The binder covers a largely hydrophobic surface on a bacterial abasic site processing protein, formed by several beta strands and bordered by loops and a helix. The design is a 73-residue minibinder that lays a strand and a helix against this surface. All structures and outcomes here are computed, so they forecast binding without measuring it.

Target sequence: MIFRKAIYDYQFGLLPSWAKELKFSSHTYNARTETVGDKPSFRHAWKYSKFCLVPVQEFYEPKYINGKPHCYTIKCKDNQPFTVAGIYDDAVINGNKVRSFSMLTINSDHHPFMNQFHAPKNEKRSIIVIPEQYRKDWLTADHEHAHEYFFHMSDEFVTFPRDEQKQNDLF

Starting binder sequence: IYFKAAVRLGGKRMRLVLMLTDDDDDPDAMDAEEVRRRVAEARRRVAADPSLSPEEKAEIFRFLDFLVELVEN

The two are predicted to dock like this:
Amino acid sequence: MIFRKAIYDYQFGLLPSWAKELKFSSHTYNARTETVGDKPSFRHAWKYSKFCLVPVQEFYEPKYINGKPHCYTIKCKDNQPFTVAGIYDDAVINGNKVRSFSMLTINSDHHPFMNQFHAPKNEKRSIIVIPEQYRKDWLTADHEHAHEYFFHMSDEFVTFPRDEQKQNDLF
Amino acid sequence: IYFKAAVRLGGKRMRLVLMLTDDDDDPDAMDAEEVRRRVAEARRRVAADPSLSPEEKAEIFRFLDFLVELVEN
Repeated sequence: MIFRKAIYDYQFGLLPSWAKELKFSSHTYNARTETVGDKPSFRHAWKYSKFCLVPVQEFYEPKYINGKPHCYTIKCKDNQPFTVAGIYDDAVINGNKVRSFSMLTINSDHHPFMNQFHAPKNEKRSIIVIPEQYRKDWLTADHEHAHEYFFHMSDEFVTFPRDEQKQNDLF
Repeated sequence: IYFKAAVRLGGKRMRLVLMLTDDDDDPDAMDAEEVRRRVAEARRRVAADPSLSPEEKAEIFRFLDFLVELVEN
């Protein structure tokens, strides 16, 4: 049997089937793995194991310095793109079919370097990078075994402040 | 930028994100040929964009190559 992979040009911010407006997506950019199965926005996608991979060149997180957020870039040391674990769902908005996704997050309070981001009093979160050898396994996983793929960010990634000119566009 | 990496942005929408799934039931799914076609058009537009530095173009080309690799296995 030949596996088919599909790439979709989809809405960031998961829209569950009961969503009525595209703007609901602003509430659903991230889904916490600890509660994803229970949250109304995410539980259908989770129950049916609607897993996806999101190709990414780099991502950004705020680091608080002297009480102010500064945008930091996170990417592979070798400048290679990577894939991030997500969930997707399907909705009909104003008569149009919309497929949309959320990025899954895990706790990073004790991570060697991902805990430097977000406000000092806030819980630290990280996206989940799925290495190449696990991509097919992740895409076909059942939600009961999804936790086997909750990888922490490896030392193959580097963090550094983003160019000052671009800081204001993200925060 | 024609294709952009996914970014966690408070309140902002991503303009374009491609996803991989193993679900081939969707009649709107792009197969590998359609992805290659879109990537080829994106390369032409990026190559012709005078606002992009050679370094910026190279990064985008690497990302476009990655998208093709993901669908070809």

At the start, the binder's second strand forms backbone hydrogen bonds with target Ala6, Tyr8, Tyr10 and Leu53. Its second helix rests on the patch around target Pro55. Each trial makes one mutation in the incumbent, the best design so far, and is compared with it.

## Trial 1: p.Arg38Glu

Arg38, in the binder's first helix, only grazes target Asp9. Reversing its charge with p.Arg38Glu is predicted to be harmless, with no real gain, and the starting design remains the incumbent.

Glu38 has no steady target contact. Elsewhere, binder Met19 and Thr21 lose their backbone bonds to target Tyr8 and Ala6, and Leu20 leaves target Ile7. The arginine's proximity to Asp9 apparently contributes little.

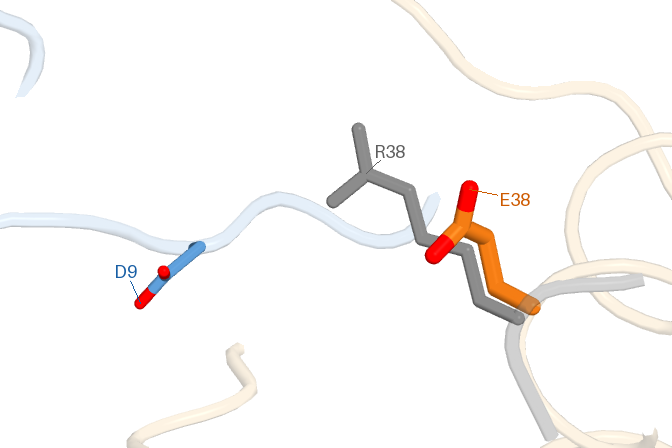
The p.Arg38Glu site beside target Asp9, with the old side chain in gray, the new one in orange and target residues in blue. In every panel, a dashed line is a polar contact in that particular model; only those that persist from model to model count as bonds in the text.

## Trial 2: p.Leu9Ile

The mutation p.Leu9Ile alters a residue in the binder's first strand that has no steady contact with the target. It is predicted to be harmless, and the incumbent stands.

Ile9 also stays clear of the interface. Moving a branch point within a hydrophobic side chain probably matters little when neither form meets the target.

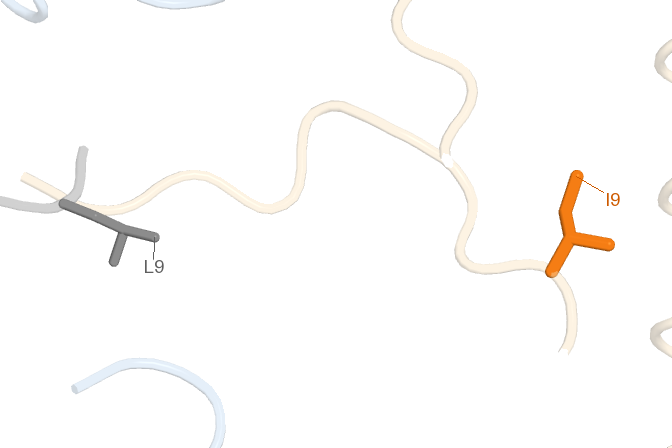
The p.Leu9Ile site, with the old binder laid onto the new pose and no target residue near enough to draw.

## Trial 3: p.Leu20Val

Leu20, in the binder's second strand, packs against target Ile7 and Leu53 and shares a backbone hydrogen bond with Leu53. Shortening it through p.Leu20Val is predicted to be harmless but brings no advantage, so the change is not kept.

Val20 retains the backbone bond and gives up the packing. Valine suits a strand, and the leucine's extra reach seems dispensable.

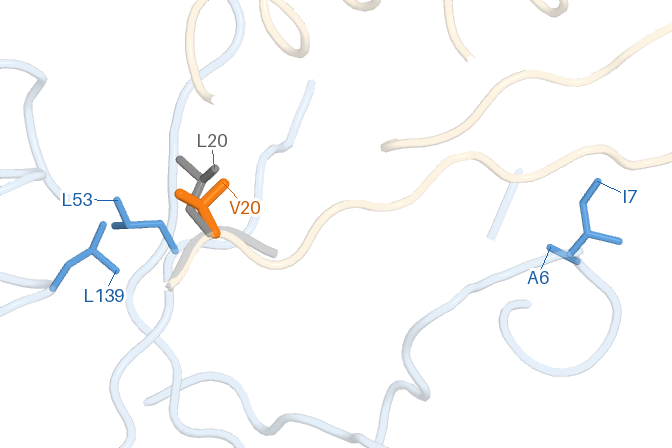
The p.Leu20Val site with target Ala6, Ile7, Leu53 and Leu139.

## Trial 4: p.Phe66Glu

The mutation p.Phe66Glu falls in the binder's second helix, where Phe66 packs against target Pro55, Pro81, Phe82, Thr83 and Arg135. It is predicted to be very harmful and is discarded.

The variant cannot be placed reliably on the target, so no new contacts can be assigned. A likely explanation is that glutamate removes a broad nonpolar face and brings a charge to a mostly nonpolar patch, even though target Arg135 is nearby.

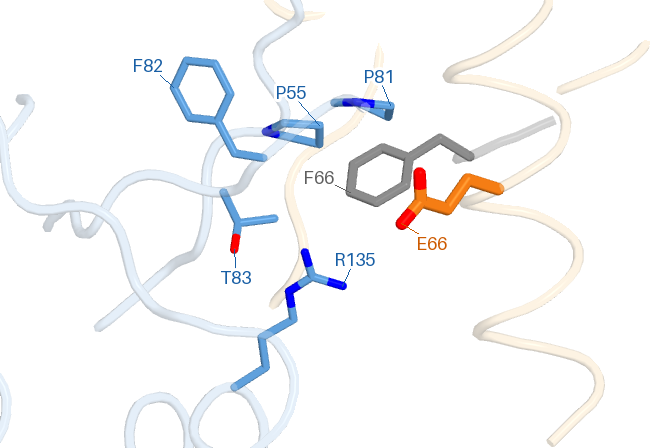
The p.Phe66Glu site with target Pro55, Pro81, Phe82, Thr83 and Arg135.

## Trial 5: p.Met19Leu

Met19, in the binder's second strand, bonds to the backbone of target Tyr8 and packs against Tyr10, Cys52, Tyr88, Arg99 and Phe101. The substitution p.Met19Leu is predicted to be harmless, leaving the incumbent in place.

Leu19 keeps the backbone bond and still meets target Tyr10, Cys52 and Phe101, while exchanging Tyr88 and Arg99 for Val54. A hydrophobic residue of similar size seems to serve about equally well.

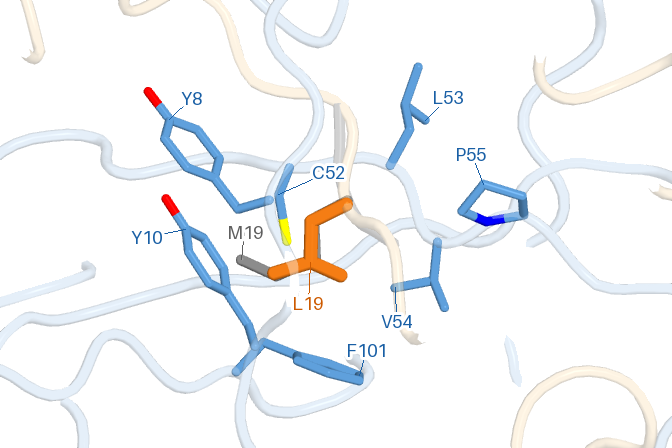
The p.Met19Leu site with target Tyr8, Tyr10, Cys52, Val54 and Phe101 among the neighbors.

## Trial 6: p.Phe66Ala

With p.Phe66Ala, a methyl group replaces the binder ring that lies against target Pro55, Pro81, Phe82, Thr83 and Arg135. The prediction is that this is severely harmful, and Phe66 is retained.

No trustworthy arrangement of the complex emerges. Alanine is uncharged and favors helices, so the loss of the ring's packing is probably enough to explain both this result and the glutamate one.

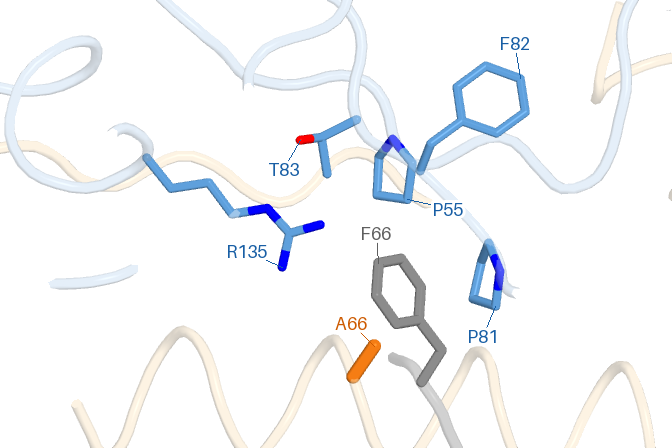
The p.Phe66Ala site with target Pro55, Pro81, Phe82, Thr83 and Arg135.

## Trial 7: p.Leu16Ile

Leu16 belongs to the binder's second strand but makes no lasting target contact. Its replacement, p.Leu16Ile, is predicted to be harmless, and the incumbent is unchanged.

Ile16 reaches target Phe101, while binder Val17 loses that same partner and Leu20 leaves target Ile7. Packing appears to be redistributed without a net benefit.

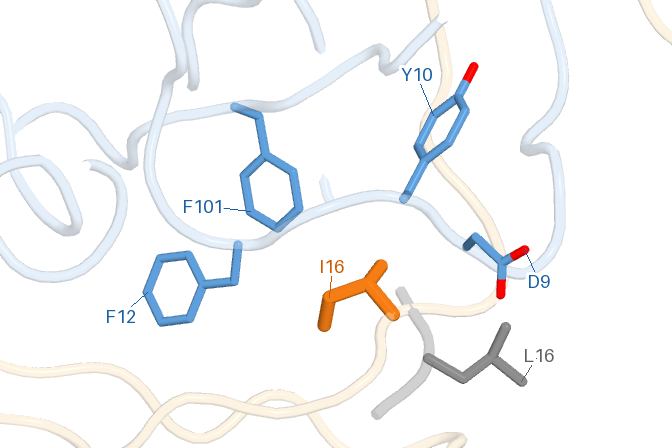
The p.Leu16Ile site with target Asp9, Tyr10, Phe12 and Phe101.

## Trial 8: p.Asn73Glu

The binder's terminal residue, Asn73, brushes target Lys5 and Lys136. Adding a negative charge here with p.Asn73Glu is predicted to be harmless, though no better, and the asparagine stays.

Glu73 forms no steady contact with either lysine, perhaps because a chain end is mobile and well solvated. Elsewhere, binder Arg15 gains packing against target Phe171, and Asp23 loses a hydrogen bond to target Tyr8.

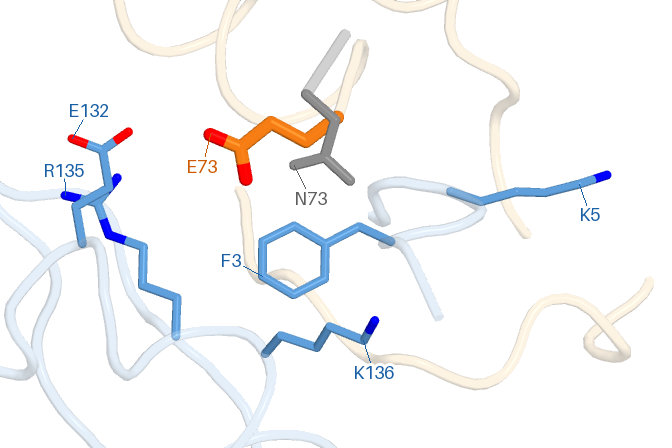
The p.Asn73Glu site with target Phe3, Lys5, Glu132, Arg135 and Lys136.

## Trial 9: p.Leu18Glu

The mutation p.Leu18Glu puts a charge in the binder's second strand, where Leu18 packs against target Ile7 and Asp9. In the prediction it is harmless, and the incumbent holds its place.

The binder shifts, and Glu18 has no steady partner. Binder Val17 leaves target Phe101, while Met19 loses its backbone bond to target Tyr8 and its packing against Tyr10. The contacts do not explain why these losses cost so little.

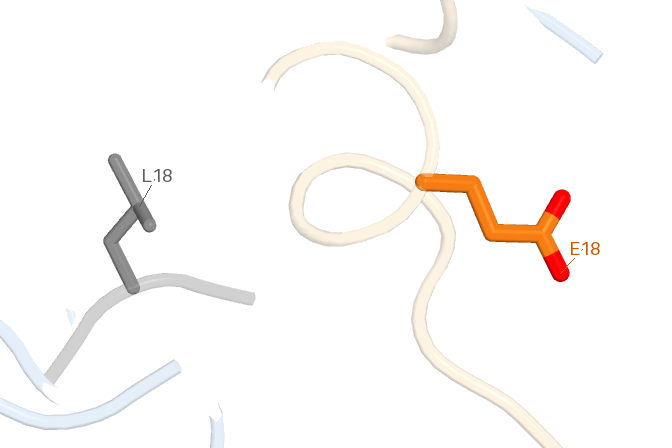
The p.Leu18Glu site, with the old binder laid onto the new pose and no target residue within drawing range.

## Trial 10: p.Met19Phe

An aromatic ring enters the binder's second strand with p.Met19Phe. The methionine bonds to the backbone of target Tyr8 and lies against Tyr10, Cys52, Tyr88, Arg99 and Phe101. The change is predicted to be harmless and is not carried forward.

Phe19 only skims target Ala6, Ile7, Cys52, Leu53 and Pro55, and binder Thr21 loses its backbone bond to target Ala6. Together with the leucine variant, this suggests that the starting design depends little on the exact fit at position 19.

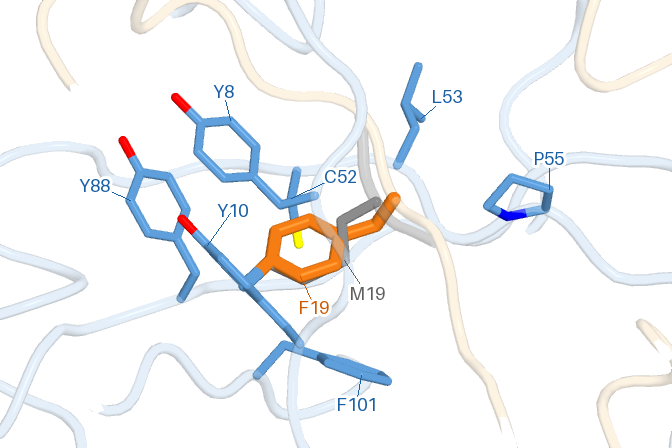
The p.Met19Phe site with target Tyr8, Tyr10, Cys52, Leu53, Pro55, Tyr88 and Phe101.

## Trial 11: p.Phe66Ile

The mutation p.Phe66Ile puts a branched hydrophobic residue in place of the binder ring that contacts target Pro55, Pro81, Phe82, Thr83 and Arg135. A strongly harmful effect is predicted, and the incumbent is kept.

Once again the binder's placement is too uncertain to describe. With glutamate, alanine and isoleucine all faring badly, hydrophobicity alone seems insufficient. The patch probably needs the size and flat shape of the ring.

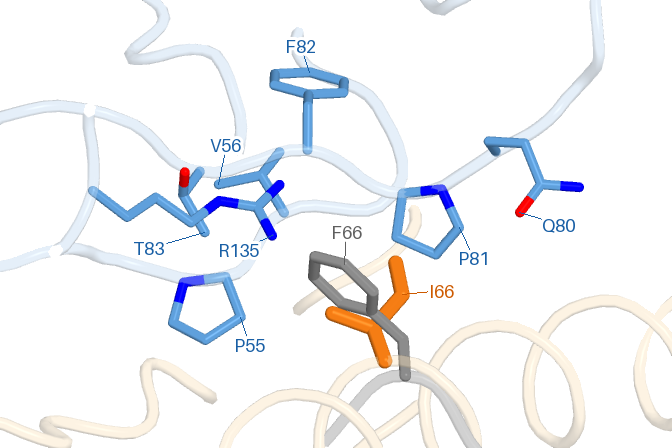
The p.Phe66Ile variant laid onto the earlier design's pose, with target Pro55, Pro81, Phe82, Thr83 and Arg135 among the neighbors.

## Trial 12: p.Val71Ile

Val71, near the end of the binder's second helix, packs against target Ile7. Enlarging it with p.Val71Ile is predicted to be harmless, and valine remains.

Ile71 meets the same target residue, so the added carbon seems to find nothing new to cover. Binder Asp23 loses its hydrogen bond to target Tyr8, with no evident penalty.

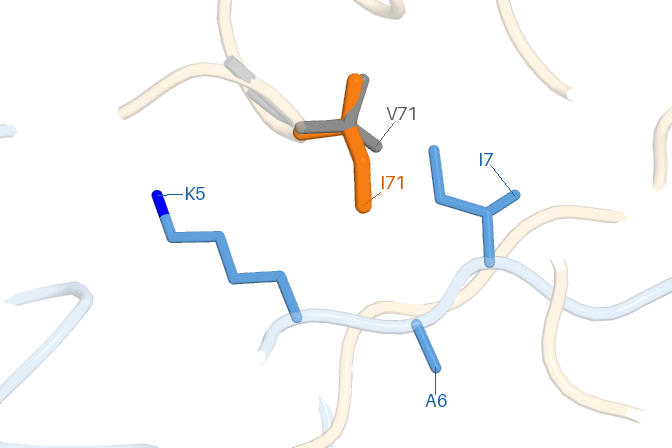
The p.Val71Ile site with target Lys5, Ala6 and Ile7.

## Trial 13: p.Ala6Val

The mutation p.Ala6Val enlarges a binder loop residue that has no steady target contact. This is predicted to be harmless and does not displace the incumbent.

Val6 likewise finds no partner, yet the binder moves. Its Asp23 loses a hydrogen bond to target Tyr8 and a salt bridge with Arg99, and its Met30 leaves target Ile7. These loop contacts may be peripheral to the predicted binding.

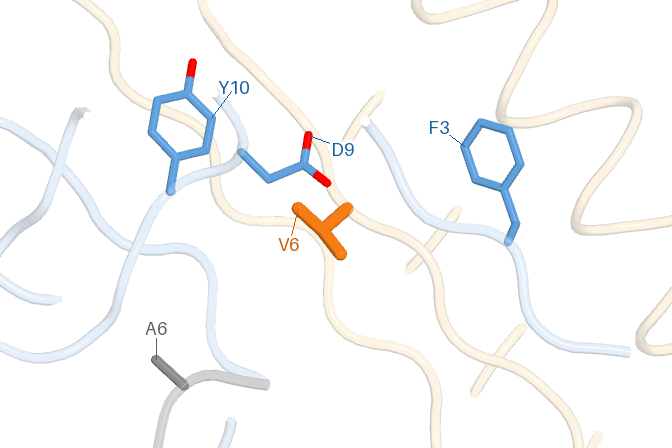
The p.Ala6Val site, with the old binder laid onto the new pose, and target Phe3, Asp9 and Tyr10.

## Trial 14: p.Leu20Pro

The mutation p.Leu20Pro changes the binder strand residue that packs against target Ile7 and Leu53 and bonds to the Leu53 backbone. It is predicted to be very helpful, and the variant becomes the incumbent.

The binder settles into a different position, with Pro20 against target Phe3 and Leu139. Binder Met19 and Thr21 lose their backbone bonds to target Tyr8 and Ala6, and Thr21 leaves Cys52. In exchange, binder Arg15 bonds to the backbone of target Tyr10, Met14 packs against target Asp9, and Leu16 meets target Ile7.

Arg15 and Leu16 thus inherit roles from Val17 and Leu18, which suggests that the strand has slid by two residues. Proline lacks a backbone amide hydrogen and may disfavor the original pairing, which valine could preserve. The gain probably comes from the new alignment as a whole.

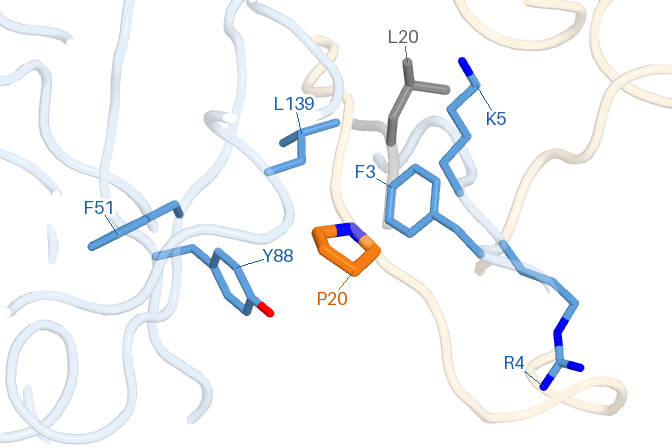
The p.Leu20Pro site, with the old binder laid onto the new pose, and target Phe3, Arg4, Lys5, Phe51, Tyr88 and Leu139.

## Trial 15: p.Arg15Thr

In the incumbent's second strand, Arg15 shares a backbone hydrogen bond with target Tyr10. The substitution p.Arg15Thr is predicted to be helpful, and it is carried forward alongside Pro20.

Thr15 keeps that bond, adds a hydrogen bond involving backbone with target Asp9, and packs against target Phe101. Binder Val7 now meets target Leu170, and Arg8 gains a backbone bond and packing with target Phe171. Binder Leu18 and Phe63 lose contact with target Ala6 and Gln57, respectively. Threonine favors strands and offers both a hydroxyl and a methyl group, which plausibly suits this partly polar, partly aromatic site.

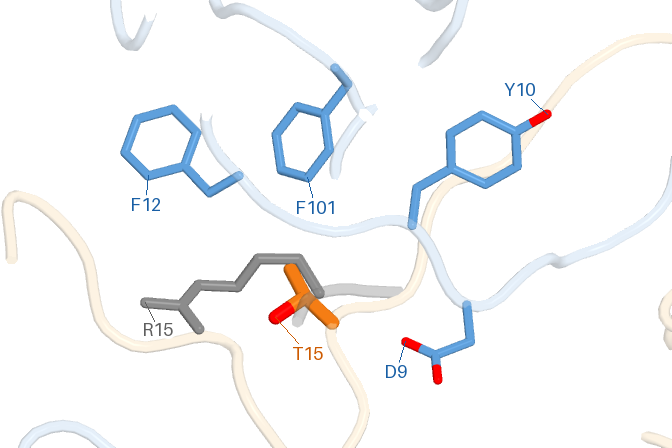
The p.Arg15Thr site with target Asp9, Tyr10, Phe12 and Phe101.

## The resulting design

The best design is p.Arg15Thr + p.Leu20Pro. It is predicted to bind far better than the start, and its interface is modelled with confidence.

Final binder sequence: IYFKAAVRLGGKRMTLVLMPTDDDDDPDAMDAEEVRRRVAEARRRVAADPSLSPEEKAEIFRFLDFLVELVEN

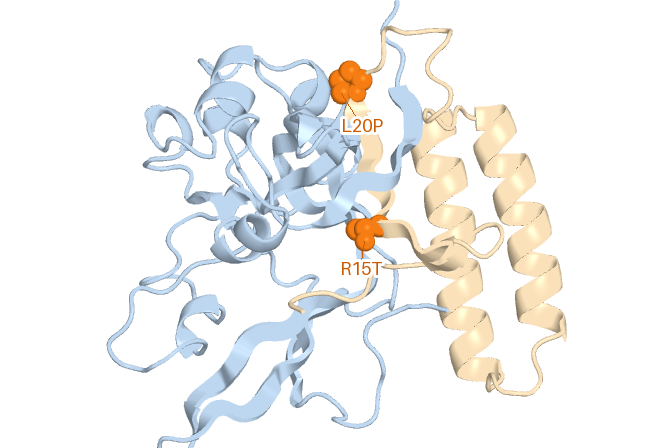
The final complex, with the target in pale blue, the binder in pale orange and the side chains that differ from the start as orange spheres.

The predictions favor a binder strand in the shifted alignment, where Thr15, Val17, Met19 and Thr21 pair with the backbone of target Tyr10, Tyr8, Ala6 and Arg4, and Leu18 pairs with target Leu53. Threonine is preferred to arginine at position 15, and proline at position 20 appears to promote this alignment. Hydrophobic residues at positions 16 to 19 cover target Ile7, Tyr10, Cys52, Leu53 and Phe101, while the binder's first strand engages target Leu170 and Phe171. The tolerance seen at positions 16, 18 and 19 belongs to the earlier alignment and may not transfer.

On the helix, the clearest predicted preference is for phenylalanine at binder position 66, against the patch around target Pro55 and Pro81, with nonpolar Phe63, Leu67 and Leu70 alongside. Other aromatic residues there remain untested. The predictions argue against a small, charged or branched aliphatic replacement for that ring, and they show no reward for the peripheral charge changes or conservative hydrophobic swaps that were tried.